The binder covered a surface formed mainly by a helix near the target's N-terminus, the loop leading into it, and a second helix near the C-terminus. The target was a glyoxalase/fosfomycin resistance/dioxygenase domain-containing protein from Pseudomonadota, and the binder was an antibody Fv.

Target sequence: MVALKARTWLVAQTFHATALAHGGKSEGAPGLRPHYGKDFYVAYVRDPDGNKLAAVCRGFVELQEASS

Starting design: VH: QVQLQESGPGLVKPSQTLSLTCSFSGFSLSTDDPNIGWIRQPSGKGLEWLAHIIEGFLKAYNPSLKSRLTISKDTSKNQVSLKITSVTAADTAVYFCARELDQKMAFDSWGQGTLVTVSS VL: DIQMTQSTSSLSASVGDRVTITCRASQSISNNLNWYQQKPGKAVKLLIYWASRLQSGVPSRFSGSGSGTDYTLTISSLQQEDFATYFCQQSYALPWTFGQGTKLEIK

In silico complex, binder last:
Amino acid sequence: MVALKARTWLVAQTFHATALAHGGKSEGAPGLRPHYGKDFYVAYVRDPDGNKLAAVCRGFVELQEASS
Amino acid sequence: QVQLQESGPGLVKPSQTLSLTCSFSGFSLSTDDPNIGWIRQPSGKGLEWLAHIIEGFLKAYNPSLKSRLTISKDTSKNQVSLKITSVTAADTAVYFCARELDQKMAFDSWGQGTLVTVSS
Amino acid sequence: DIQMTQSTSSLSASVGDRVTITCRASQSISNNLNWYQQKPGKAVKLLIYWASRLQSGVPSRFSGSGSGTDYTLTISSLQQEDFATYFCQQSYALPWTFGQGTKLEIK
């Protein structure tokens, strides 16, 4: 499985939607996975060739609350 | 202050391509790299998300319009564009562009909208 | 796609009333729920994000609550300028989808 860093939740959502639009299948909708950490946000897809891909975002929600 | 302004043709004939432009003040595509989405509203009806273009020129489209949509950004003109091909009467609506804030997952600033009528 | 339902399309109320507007998602959306205000001739305005967070510059008489599939917008004491159409919108999954709107009218 290839894991890509997503800077924001919106990037992870956009990655997932784009993969599905190009013939991929969802292996897990974008969302928090609290058992891996409160800030662990991930989307899983499988491309048409069968490769499993992930977009992972960490630390985003807490950083937004602190931002000016 | 942040402002968005839609510009469109007003009237488009069926089967033609509808082209829309979103212009900005108070922020810059080249330095701020904002996320921009397009939403439409047929008369007296609800809102429909169409597409967005976000950081790194990443794009997503509403699958209900399939491949009829193209969103693009022109940083030199400080504009985002949306094209809809093969229009029908069902594409008659007020079209909005809006800024998406990643940290809120919401549209925090909207243009006032531009009416596009598809008619022979 | 996640369907957002506002069961009341029109609601009549008087200035000073406490008003609640409801929104239901077709699946759990984990508080990824926003509220918007639309007035004729004006830009759409964000009121509430993340189900309960008040957008900067929005009066404190507006509040949001709910979880899972069921969410509410409350106006604690209705003002003249609050007569508008209110939309909920989910940001849990693309395509982002809106409720059909609730029009708040003078009684």

All structures and changes in binding were computed from modelled interfaces, and none was measured. Binder residues are marked VH or VL and numbered sequentially along each chain; unmarked residues belong to the target.

### VH A60N

VH A60, in CDR-H2, grazed target T14 and A17. With asparagine in its place, predicted affinity fell sharply. The mutant could not be placed reliably on the target, perhaps because the site had little room for a larger side chain.

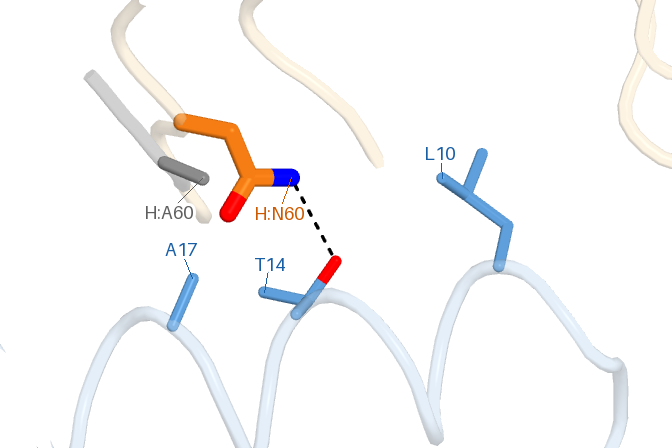
VH A60N is shown by target L10, T14 and A17, with the old side chain gray, the new one orange and target residues blue. These views use one predicted model apiece and draw its polar contacts as dashes; the description keeps to bonds found in a majority of the models.

### VH A60H and VL W96Y

Histidine replaced the same alanine, while tyrosine replaced VL W96, which lay against L10 and hydrogen-bonded to Q13. The mutant ranked far below the starting design. Its binding orientation was uncertain, and either crowding by histidine or loss of the indole could have been responsible.

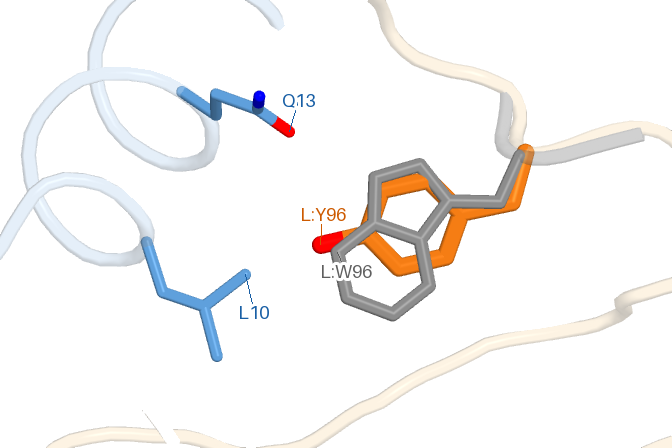
VL W96Y is overlaid on the earlier design's pose, beside target L10 and Q13.

### VH D102L

In CDR-H3, VH D102 formed a salt bridge with R7 and rested against T8. Leucine was predicted to be deleterious. It only brushed R7, T8, L10, V11 and F60, which probably did not compensate for the lost charge pair.

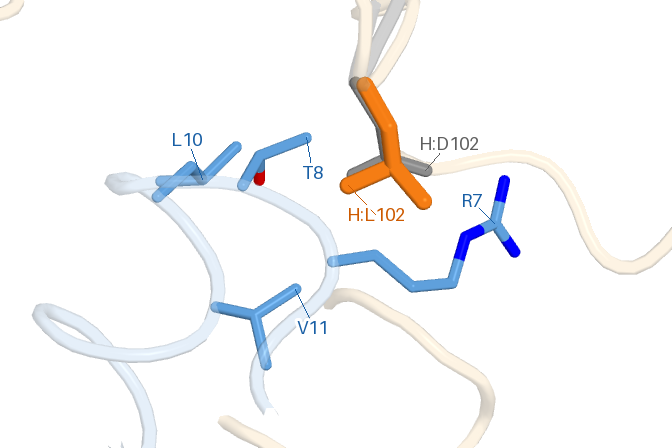
VH D102L is shown with target R7, T8, L10 and V11, the old binder overlaid on the new pose.

### VH F57D and VL N31Q

Neither VH F57 in CDR-H2 nor VL N31 in CDR-L1 touched the target consistently. When both were mutated, predicted affinity rose, and this became the best design so far. The new residues also made no lasting contact, so the interface did not explain the gain, and neither could be credited alone.

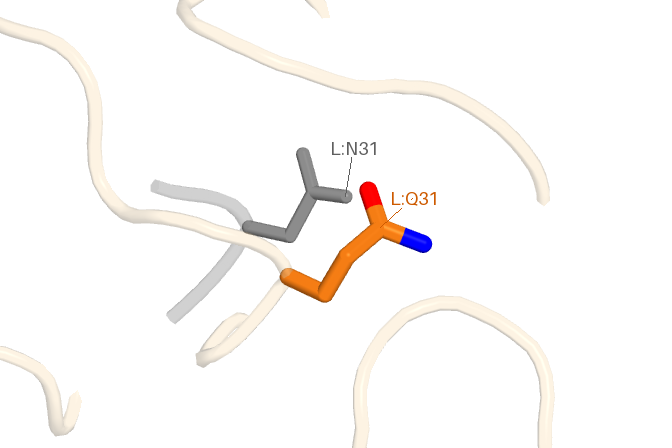
VL N31Q is shown, with no target residue near enough to draw.

### VH I54V and VL S91F

VH I54 lay against L10, V11 and T14, and the backbone of VL S91 hydrogen-bonded to Q13. Together, the mutations were predicted to be neutral and were not kept. Valine gave up V11, while phenylalanine preserved the backbone bond, which needs no particular side chain. VH H52 lost L10, but VH L58 gained T14 and VH M105 gained F60, possibly balancing the losses.

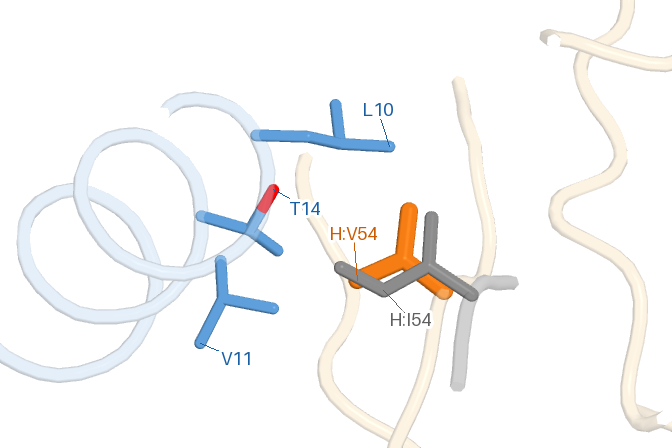
VH I54V is shown with target L10, V11 and T14.

### VH A60I

Isoleucine replaced the alanine that lightly touched T14 and A17. Predicted affinity decreased greatly. Although isoleucine packed against both residues, the hydrogen bonds from VH H52 to T14 and from the VH K59 backbone to T18 disappeared. Added bulk probably displaced CDR-H2, an explanation consistent with the asparagine and histidine mutants.

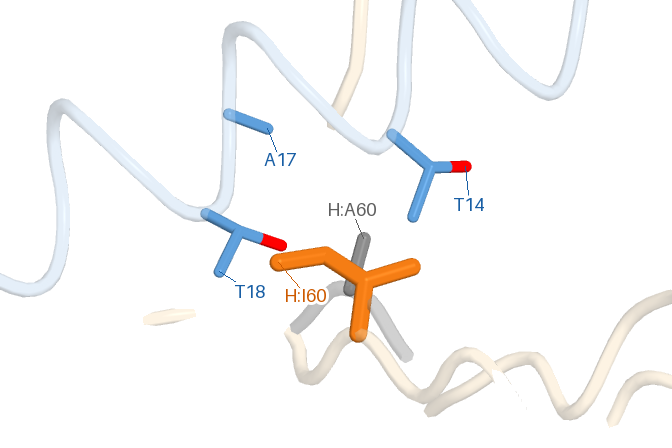
VH A60I is shown with target T14, A17 and T18.

### VH E55L and VH Q103D

VH E55 made a salt bridge with R7 and contacted V11, while VH Q103 skimmed F60 and Q64. The double mutant ranked lower than the best design so far. Leucine kept V11 but lost the salt bridge, and the aspartate's backbone bonded to Q64. Packing was added at T18, F60 and W9 by other binder residues. The lost charge pair may have outweighed these gains, though neither mutation was tested alone.

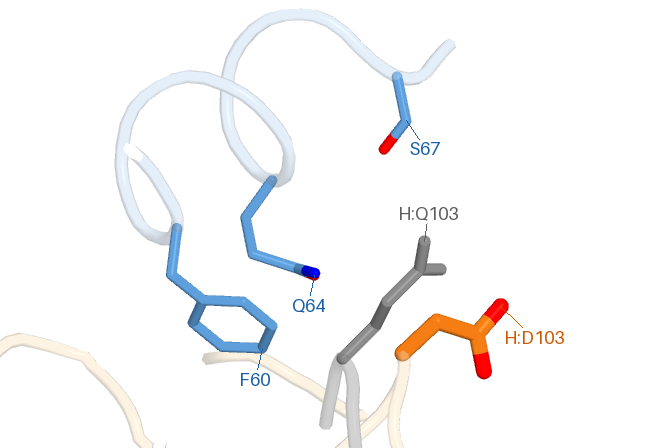
VH Q103D is shown with target F60, Q64 and S67.

### VH N35M

VH N35, in CDR-H1, sat against L10. Methionine left predicted affinity about the same and was not retained. It also contacted L10, while VH H52 ceased to, suggesting that one contact had simply replaced another.

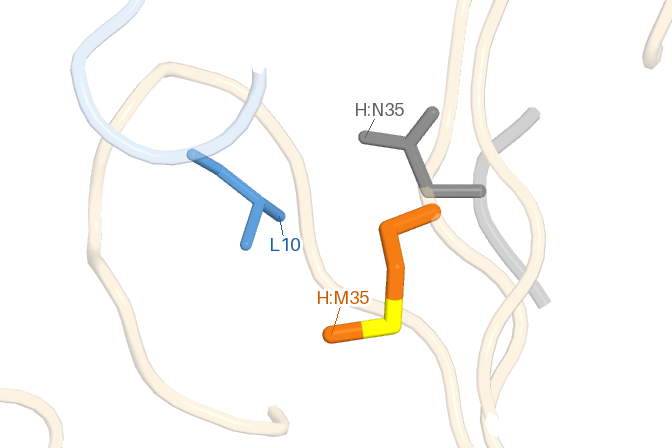
VH N35M is shown beside target L10.

### VH M105E

VH M105, in CDR-H3, packed against W9 and L10 at the start of the first helix. Predicted affinity increased with glutamate, which was carried forward. The new side chain kept that packing, reached F60 and hydrogen-bonded to the backbone of W9 and L10; VH L58 also gained T14, F15 and T18. A helix's first turn has unpaired amide NH groups and a partial positive charge, so the carboxylate probably served as a cap.

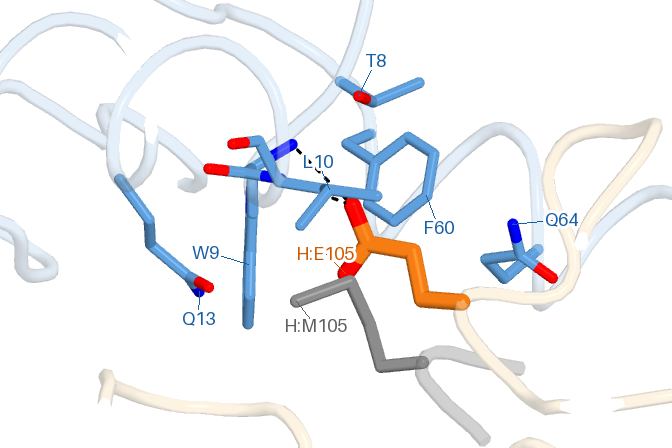
VH M105E is shown with target T8, W9, L10, Q13, F60 and Q64.

### VL W50H

In CDR-L2, VL W50 now spanned W9, F60, V61 and Q64. The histidine mutant ranked far lower. Its smaller ring reached only Q64, and VH L58 lost F15. The broad indole was probably needed to cover the hydrophobic patch shared by the two helices.

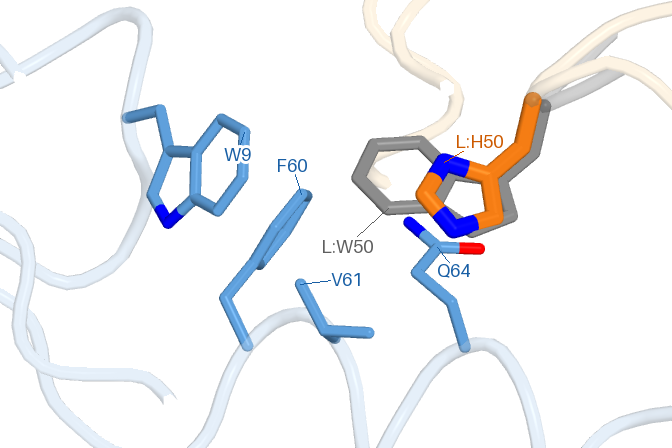
VL W50H is shown with target W9, F60, V61 and Q64.

### VH I54M

VH I54 still contacted L10, V11 and T14. The methionine mutant ranked about level with the best design so far and was set aside. Like valine, methionine held L10 and T14 without V11. VH N35 and VH E100 gained L10, while VH H52 lost it and VH L58 lost F15. The site appeared to tolerate several hydrophobic shapes.

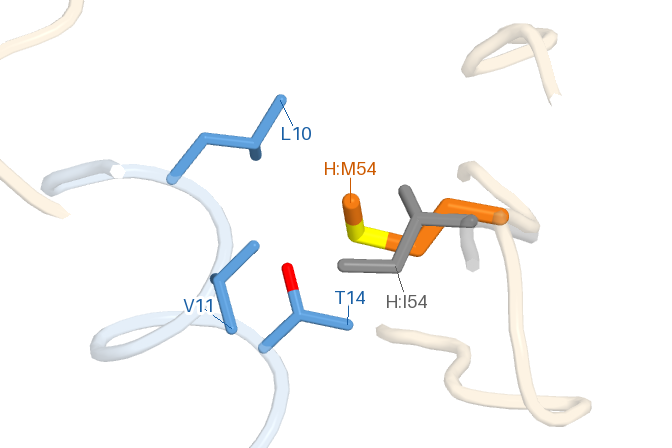
VH I54M is shown with target L10, V11 and T14.

### VH E100I

VH E100, in CDR-H3, made only glancing contact with L10 at this stage. Isoleucine was predicted to be beneficial and joined the best design so far. It touched L10 just as lightly, so contacts did not explain the gain. Removing a partly buried charge near VH E105 was one possible reason.

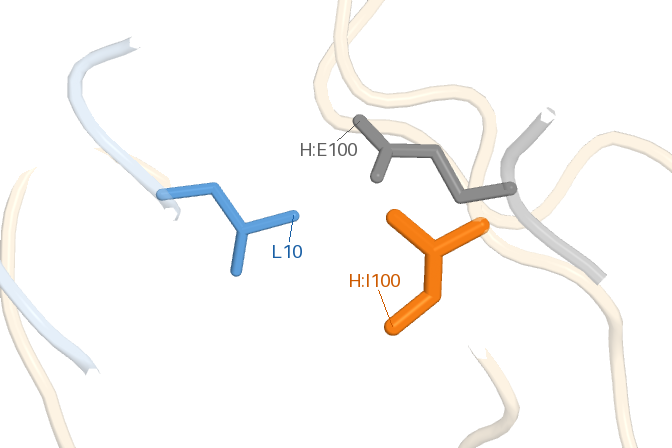
VH E100I is shown beside target L10.

### VH L58G

VH L58, in CDR-H2, covered T14, F15 and T18. Predicted affinity fell when its side chain was removed. Glycine merely brushed T14; elsewhere, VL R53 gained E65 and VL S30 lost W9. Lost packing along the helix, perhaps with a more flexible loop, was the likely cost.

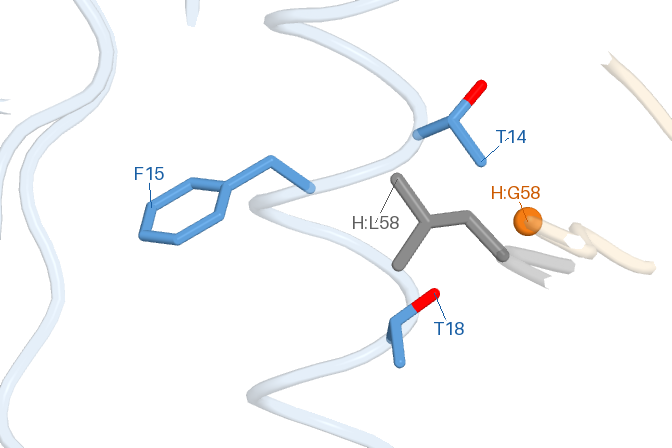
VH L58G is shown with target T14, F15 and T18.

### VL S91G and VL Y92L

Both CDR-L3 residues bonded to Q13 through their backbones. VL Y92 also packed against W9, L32 and Y41 and hydrogen-bonded to the latter two. The pair of mutations decreased predicted affinity. Bonds made by the binder's backbone survived, but leucine packed only against W9 and lost the bond to the L32 backbone. This pointed to the missing tyrosine side chain, although glycine may have contributed.

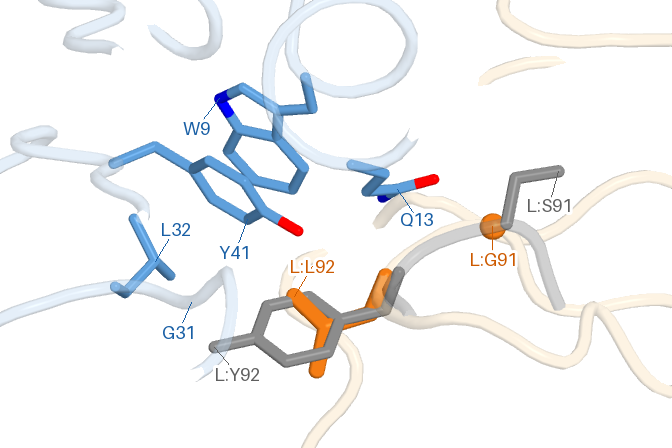
VL Y92L and VL S91G are shown with target W9, Q13, G31, L32 and Y41.

### VH E105P

VH E105 bonded to the backbone of W9 and L10 and packed against both, as well as F60. Proline was predicted to be strongly deleterious. It retained only L10 packing, while VH H52 lost L10 and both VH Q103 and VL W50 lost Q64. Its ring could not accept those hydrogen bonds and may also have distorted CDR-H3.

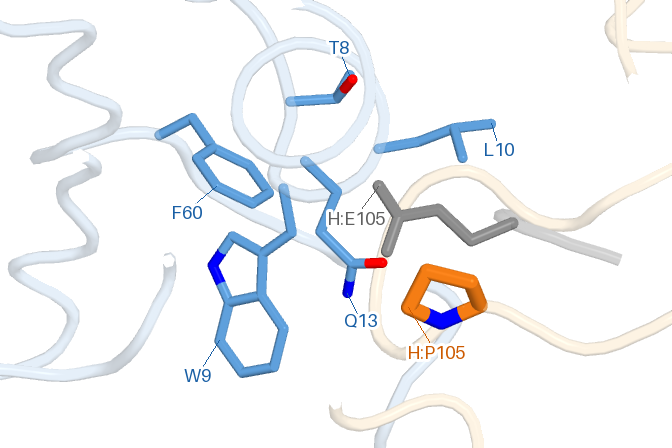
VH E105P is shown with target T8, W9, L10, Q13 and F60.

### VH K59I

VH K59, in CDR-H2, hydrogen-bonded to T18 through its backbone. Predicted affinity was essentially unchanged by isoleucine, and lysine was kept. The bond persisted, presumably because it did not depend on the side chain.

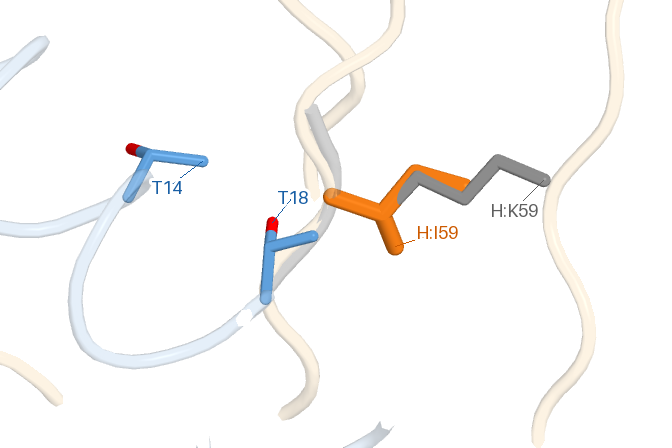
VH K59I is shown with target T14 and T18.

### The final design

The best design overall carried VH F57D, VH E100I, VH M105E and VL N31Q. It ranked far higher than the starting design, and its interface was predicted with confidence.

Final design: VH: QVQLQESGPGLVKPSQTLSLTCSFSGFSLSTDDPNIGWIRQPSGKGLEWLAHIIEGDLKAYNPSLKSRLTISKDTSKNQVSLKITSVTAADTAVYFCARILDQKEAFDSWGQGTLVTVSS VL: DIQMTQSTSSLSASVGDRVTITCRASQSISQNLNWYQQKPGKAVKLLIYWASRLQSGVPSRFSGSGSGTDYTLTISSLQQEDFATYFCQQSYALPWTFGQGTKLEIK

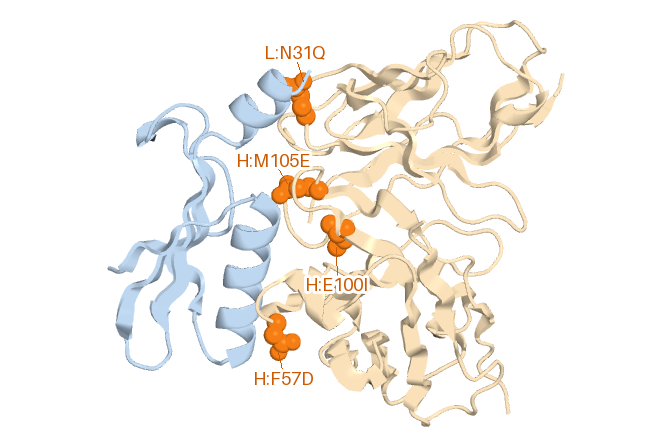
The whole final complex is shown with the target pale blue, the binder pale orange and side chains that differ from the start as orange spheres.

### What the target wanted from a binder

The predictions favored a glutamate at VH 105 to meet the backbone of W9 and L10, with large aromatics nearby: tryptophan at VL 50 across both helices and, on the evidence of a double mutant, tyrosine at VL 92. Along the first helix, they favored leucine at VH 58 and a small alanine at VH 60. VH H52 and VL W96 supplied hydrogen bonds to T14 and Q13, though neither was mutated alone. Isoleucine was preferred to glutamate at VH 100, and VH D57 and VL Q31 were favored as a pair.

VH 54 tolerated other hydrophobic residues, VH 35 accepted methionine, and VH 59 accepted isoleucine. The changes to avoid were added bulk at VH 60, a smaller ring at VL 50, proline at VH 105 and glycine at VH 58. The predictions also favored keeping an acidic residue over leucine at VH 102 and, less certainly, at VH 55, although their salt bridges to R7 were absent from the final model.